# Antibody Fv mutations against a Microbacteriaceae DNA mismatch repair protein

Target, a DNA mismatch repair protein from Microbacteriaceae (possibly one domain): MSRAGLALVRVHDDLWRVTRTDGEVLGYVERFEVVGGLRYRAKRYIARQGRFVAMGDFWGFESAVDCF

Starting Fv, numbered sequentially along each chain: VH: EVQLVESGGGLVQPGGSLRLSCAASGFTLGNYFIHWVRQAPGKGLEWVASIYSSYDITYYADSVKGRFTISADTSKNTAYLQMNSLRAEDTAVYYCARPSDDEPNNVFAYWGQGTLVTVSS VL: DIQMTQSPSSLSASVGDRVTITCRASQSISNYLAWYQQKPGKAPKLLIYSASTLQSGVPSRFSGSRSGTDFTLTISSLQPEDFATYYCQQFNSAPFTFGQGTKVEIK

In silico complex, binder last:
Amino acid sequence: MSRAGLALVRVHDDLWRVTRTDGEVLGYVERFEVVGGLRYRAKRYIARQGRFVAMGDFWGFESAVDCF
Amino acid sequence: EVQLVESGGGLVQPGGSLRLSCAASGFTLGNYFIHWVRQAPGKGLEWVASIYSSYDITYYADSVKGRFTISADTSKNTAYLQMNSLRAEDTAVYYCARPSDDEPNNVFAYWGQGTLVTVSS
Amino acid sequence: DIQMTQSPSSLSASVGDRVTITCRASQSISNYLAWYQQKPGKAPKLLIYSASTLQSGVPSRFSGSRSGTDFTLTISSLQPEDFATYYCQQFNSAPFTFGQGTKVEIK
Repeated sequence: MSRAGLALVRVHDDLWRVTRTDGEVLGYVERFEVVGGLRYRAKRYIARQGRFVAMGDFWGFESAVDCF
Repeated sequence: EVQLVESGGGLVQPGGSLRLSCAASGFTLGNYFIHWVRQAPGKGLEWVASIYSSYDITYYADSVKGRFTISADTSKNTAYLQMNSLRAEDTAVYYCARPSDDEPNNVFAYWGQGTLVTVSS
Repeated sequence: DIQMTQSPSSLSASVGDRVTITCRASQSISNYLAWYQQKPGKAPKLLIYSASTLQSGVPSRFSGSRSGTDFTLTISSLQPEDFATYYCQQFNSAPFTFGQGTKVEIK
């Protein structure tokens, strides 16, 4: 799955890796259950640091991907 | 209670292989970075490798790249360090470690007791 | 790679003394520095992370500070149980490097 300048790799059922088309990892989108349905969490990943930075929680998958 | 227990150390000849285990209890291993840190006798600490298995992320020190493989088996709540092409300079006590919940990145808050690897002919 | 240079390599001090150990990073690491204590035959114990944040359960006589790329661990009043080797560690970027250690001996 890709969209303009990005590629999405399904790591497992509830986790996607977001990369640039050159392969650089930008972050992850994680799906989880809450009261009211499924939400998506966007996390930027700073590979040099091994560190995650929360970008927000969203009802829509595309909204989470738009953080990148 | 968070616990980490290393095993699998021993005496091996140069060029040999060993597999170390880090058995975790009191937490779900896949939800944290798990690290291997080694200490040669009488020397300081050296980070070796890290895994965050639920994210399929691994890191290696240059001194071990291509020879060591870090992995995890979430059904056994255990991380592994497969060590191939062992050299005398790999002789060390090997610790596994995990970050705290307060700083979940690459800070070593919980440590196992260590397992000794001796590479000698 | 980011080199971490500790000083001194060793020191001797009396119970009650104020002890200061320094660690210099070869490049900027922001506040991504931790301090560990290690006693003979034991695994290291985390004392301080993020340069100045005290780990839970660590006595308040331990403190950490940062000035640029220079970091300091201070023991305000040395106790007999503080006899150990101390390491700094940067976690700004892989490889996550340690200082060479500072051995603190009690007179």

All structures and effects here come from comparing computer predictions, not from measurements.

## Step 1: light-chain A94L

Ala94 in CDR-L3 makes a backbone-to-backbone hydrogen bond with target Arg48. With A94L, the Fv is predicted to be a better binder than the starting sequence, and it becomes the parent sequence. Leu94 keeps the same bond, while heavy-chain Phe33 loses target Gly50 and light-chain Asn92 loses target Gln49. The contacts don't explain the gain.

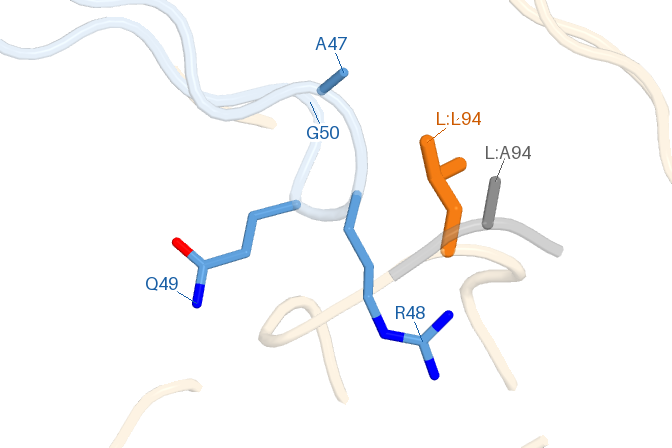
Light-chain A94L beside target Ala47 to Gly50, with the old side chain gray, the new one orange and target residues blue. Only one of the repeated predictions is pictured each time, with dashes for its possible hydrogen bonds; a bond that most other predictions lack is treated as absent in the text.

## Step 2: light-chain L94K

Leu94 holds that backbone bond to target Arg48. The L94K variant is expected to bind about as tightly as the parent sequence, which stays. Lys94 adds a hydrogen bond to the target Ala47 backbone, but heavy-chain Tyr59 loses its own, so the two may cancel.

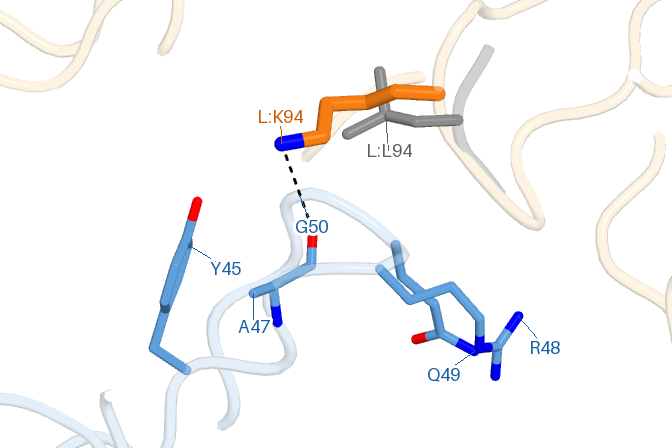
Light-chain L94K with target Tyr45 and Ala47 to Gly50.

## Step 3: heavy-chain S54I, light-chain L94A

Ser54 in CDR-H2 only grazes target Val11, His12 and Leu15, and Leu94 bonds to target Arg48. Together, these mutations are predicted to weaken binding and are dropped. Ile54 makes a backbone hydrogen bond to target His12, but Ala94 loses the Arg48 bond. Undoing step 1 probably accounts for some of the decline.

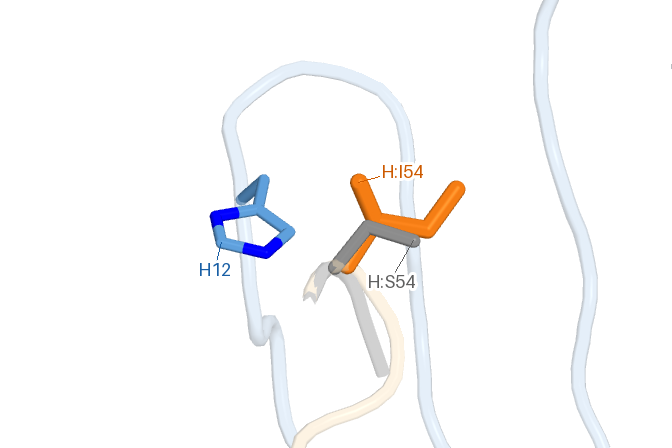
Heavy-chain S54I beside target His12.

## Step 4: heavy-chain Y55D, light-chain Y32W

Tyr55 in CDR-H2 packs against target Leu15, Tyr28 and Phe52, and hydrogen-bonds to Lys43 and, through a backbone bond, Arg17. Tyr32 in CDR-L1 rests on target Arg51. This pair is modelled as a far poorer binder and is discarded. No reliable pose emerges. Aspartate could hardly replace a ring among hydrophobic side chains, though Y32W may also contribute.

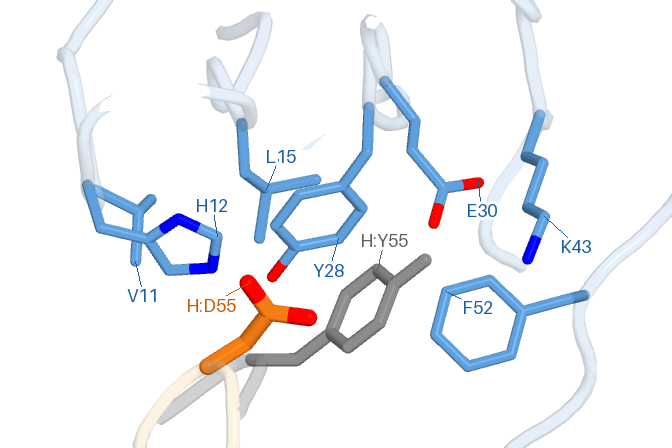
Heavy-chain Y55D, laid onto the earlier pose, near target Leu15, Tyr28, Lys43 and Phe52.

## Step 5: heavy-chain Y55N, light-chain N92Q

Tyr55 sits against target Leu15, Tyr28 and Phe52, while Asn92 in CDR-L3 brushes target Gln49 and Arg51. The variant is expected to bind far less tightly, so the parent sequence stands. Again the model cannot place the Fv confidently. This variant and the previous one both lack the Tyr55 ring, which points to lost packing, although neither isolates it.

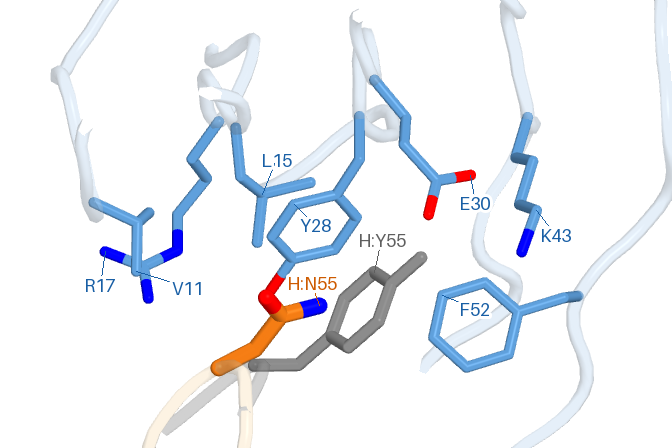
Heavy-chain Y55N, overlaid on the earlier pose, near target Leu15, Arg17, Tyr28 and Phe52.

## Step 6: light-chain F96H

Phe96 in CDR-L3 has only marginal contact with target Gln49. F96H is predicted to weaken binding and is not kept. His96 touches Gln49 just as lightly, so direct contacts offer no explanation.

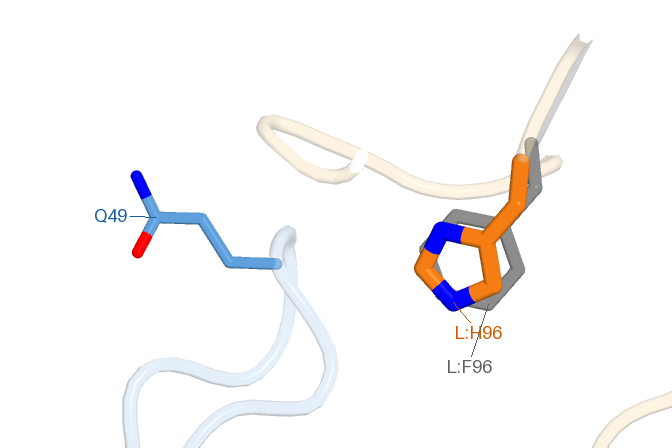
Light-chain F96H beside target Gln49.

## Step 7: light-chain F96Q

The same Phe96, at the edge of target Gln49, now becomes glutamine. F96Q is computed to give a poorer binder and is set aside. Gln96 has no steady target contact, though light-chain Asn92 and Leu94 pick up Gln49. With both polar replacements predicted worse, phenylalanine may support the loops from within the Fv.

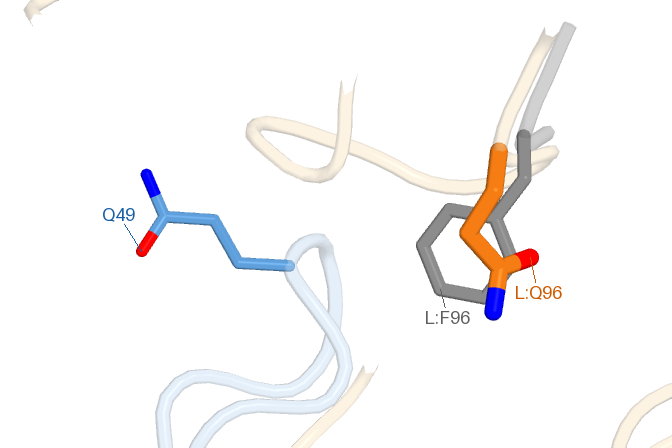
Light-chain F96Q near target Gln49.

## Step 8: light-chain S93N and L94T

Ser93 skims target Arg48 and Gln49, and Leu94 pairs with the Arg48 backbone. This variant is expected to bind about as tightly as the parent sequence, which is retained. Asn93 remains peripheral, while Thr94 keeps the bond and adds another to the same backbone. As with lysine, an extra polar contact brings no evident benefit.

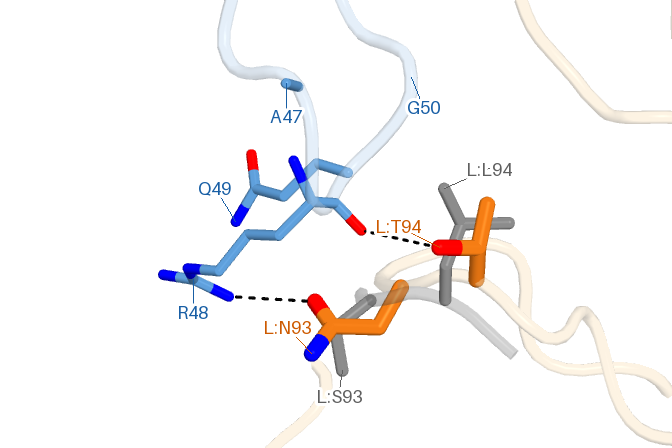
Light-chain S93N and L94T beside target Ala47 to Gly50.

## Step 9: light-chain F91Y and L94A

Phe91 in CDR-L3 makes a backbone hydrogen bond to target Arg51, and Leu94 makes one to Arg48. The pair is predicted to leave binding about unchanged and is not adopted. Tyr91 loses its bond, while Ala94 keeps its own. New backbone bonds, from heavy-chain Asp56 to target Arg17 and light-chain Asn92 to target Arg48, may compensate.

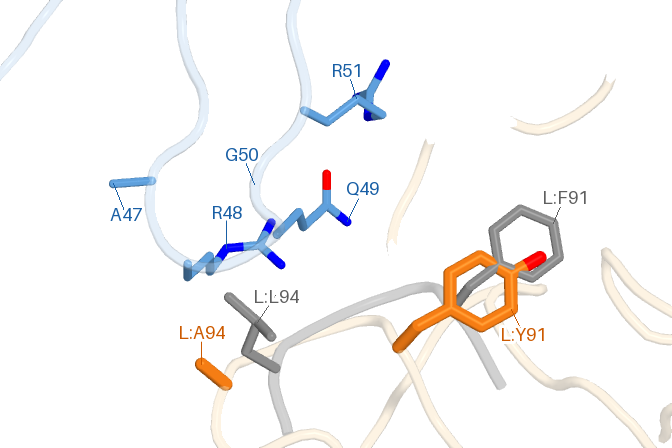
Light-chain F91Y and L94A with target Ala47 to Arg51.

## Step 10: heavy-chain E103D

Glu103 in CDR-H3 forms a salt bridge with target Arg51. E103D yields a poorer predicted binder, so glutamate stays. The variant has no dependable pose. Aspartate keeps the charge but is one methylene shorter, suggesting that reach matters here.

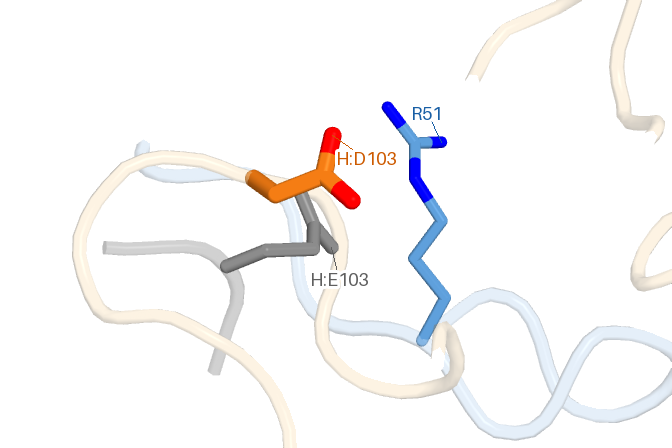
Heavy-chain E103D near target Arg51.

## Step 11: heavy-chain S54Y and Y59H

Ser54 makes little contact with target Val11, His12 and Leu15. Tyr59, also in CDR-H2, hydrogen-bonds to target Tyr45 and the Ala47 backbone. This variant is expected to bind far more tightly, and it becomes the parent sequence.

Tyr54 packs against target His12, Leu15 and Glu30, with a hydrogen bond to Glu30 and a backbone bond to His12. His59 keeps only the Tyr45 bond, and light-chain Asn92 gains a backbone bond to target Arg51. A large ring with a polar tip plausibly suits the mixed hydrophobic and polar patch that serine left mostly uncovered, though the two mutations are not tested separately.

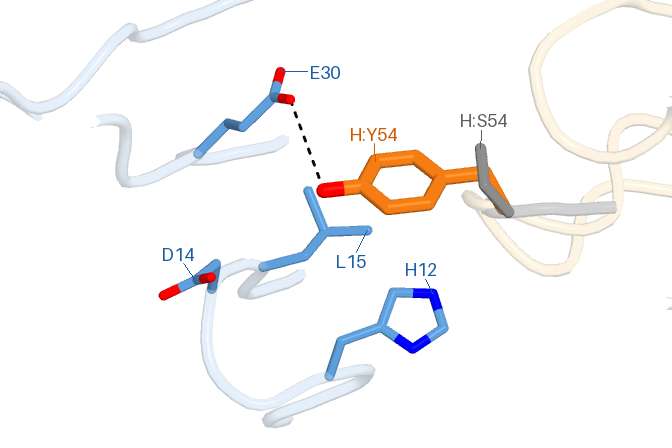
Heavy-chain S54Y with target His12, Asp14, Leu15 and Glu30.

## Step 12: heavy-chain Y52I, light-chain L94N

Tyr52 in CDR-H2 packs against target Phe52, and Leu94 bonds to target Arg48. The combination is predicted to weaken binding and is dropped. Ile52 scarcely reaches Phe52, whereas Asn94 keeps its bond and adds one to the target Ala47 backbone. Lost aromatic packing seems the likelier cause.

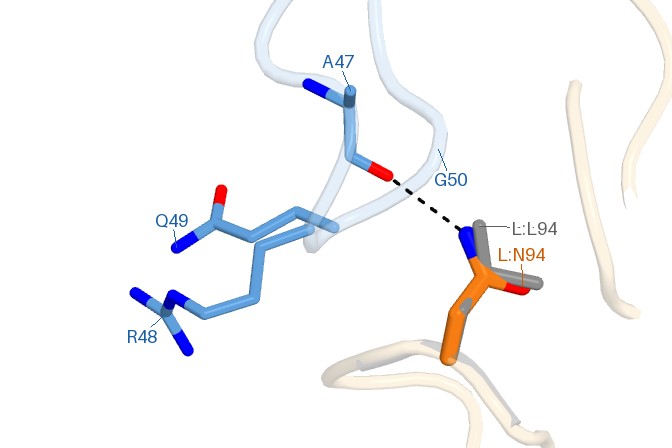
Light-chain L94N beside target Ala47 to Gly50.

## Step 13: heavy-chain Y54A, light-chain L94A

Tyr54 covers target His12, Leu15 and Glu30, and Leu94 holds the target Arg48 backbone. The double mutant is modelled as a far poorer binder and is not kept. Both alanines make only glancing contact, and heavy-chain Tyr55 loses its bond to target Arg17. His59 is still present, which supports Tyr54 as the main source of the step 11 gain, although L94A clouds the comparison.

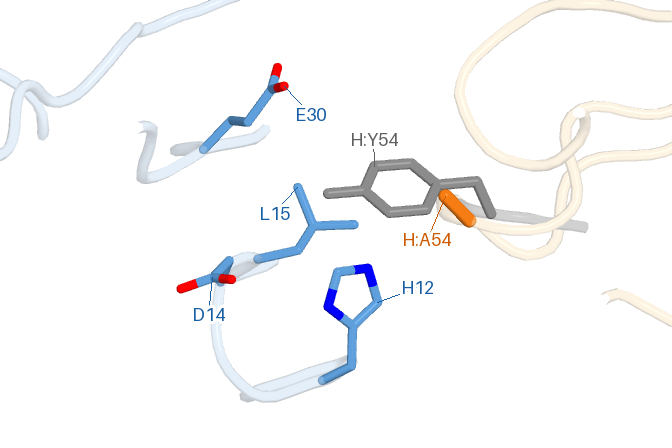
Heavy-chain Y54A with target His12, Asp14, Leu15 and Glu30.

## Step 14: heavy-chain N105D, light-chain S93D

Asn105 in CDR-H3 lies against target Arg51, and Ser93 brushes target Arg48 and Gln49. This variant is predicted to bind more tightly, and it becomes the parent sequence. Asp93 forms a salt bridge with Arg48, while Asp105 leaves Arg51 and just grazes target Phe52. Charge pairing with this arginine-bearing helix is a plausible reason, though neither mutation is isolated.

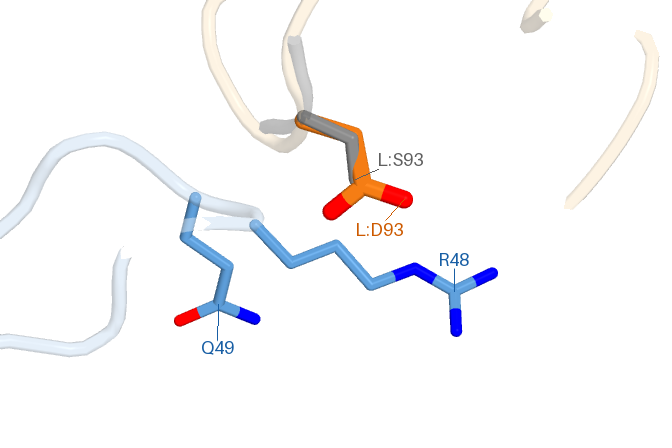
Light-chain S93D beside target Arg48 and Gln49.

## Step 15: heavy-chain Y55N, light-chain D93A

Tyr55 packs against target Leu15, Tyr28 and Phe52 and bonds to Arg17, Tyr28 and Lys43. Asp93 pairs with target Arg48. These mutations are predicted to weaken binding greatly and are discarded. No trustworthy pose remains, probably reflecting the loss of the ring, the salt bridge or both.

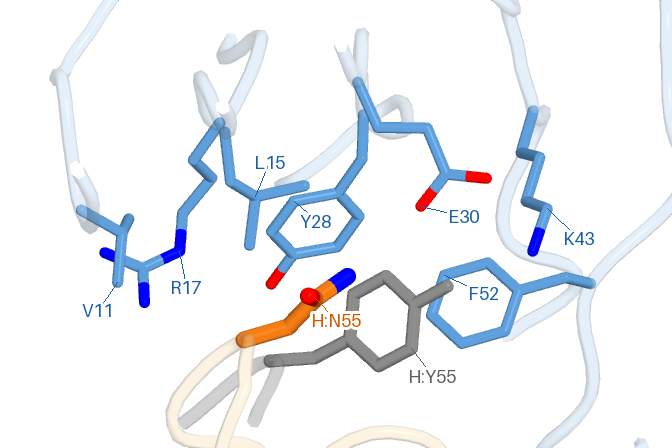
Heavy-chain Y55N near target Leu15, Arg17, Tyr28, Lys43 and Phe52.

## What this target wants

The best design comes from step 14, with heavy-chain S54Y, Y59H and N105D and light-chain S93D and A94L. It has a confidently modelled interface and is predicted to bind far better than the start.

Its sequence: VH: EVQLVESGGGLVQPGGSLRLSCAASGFTLGNYFIHWVRQAPGKGLEWVASIYSYYDITHYADSVKGRFTISADTSKNTAYLQMNSLRAEDTAVYYCARPSDDEPDNVFAYWGQGTLVTVSS VL: DIQMTQSPSSLSASVGDRVTITCRASQSISNYLAWYQQKPGKAPKLLIYSASTLQSGVPSRFSGSRSGTDFTLTISSLQPEDFATYYCQQFNDLPFTFGQGTKVEIK

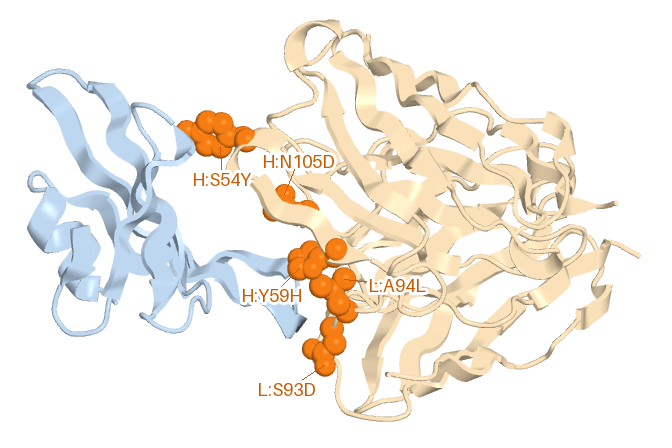
The final complex, with the target pale blue, the Fv pale orange and side chains that differ from the start as orange spheres.

The predictions favor an aromatic CDR-H2 against the target's strands. Heavy-chain Tyr54 covers target His12, Leu15 and Glu30, while heavy-chain Tyr52, Tyr55 and Ile57 cluster around target Phe52, with the latter two also on Tyr28. Heavy-chain Asp56 pairs with target Arg17, and His59 provides a hydrogen bond to target Tyr45.

Around target Arg48 and Arg51, they favor backbone hydrogen bonds from light-chain positions 91, 92 and 94, plus an acid at light-chain 93. Leucine beats alanine at light-chain 94, where lysine and threonine also appear tolerated. Heavy-chain 103 prefers glutamate to aspartate, although its salt bridge is not evident in the final model.

The predictions argue against small polar residues at heavy-chain 55, losing the rings at heavy-chain 52 or 54, and polar replacements for light-chain Phe96, even though it makes so little contact with the target.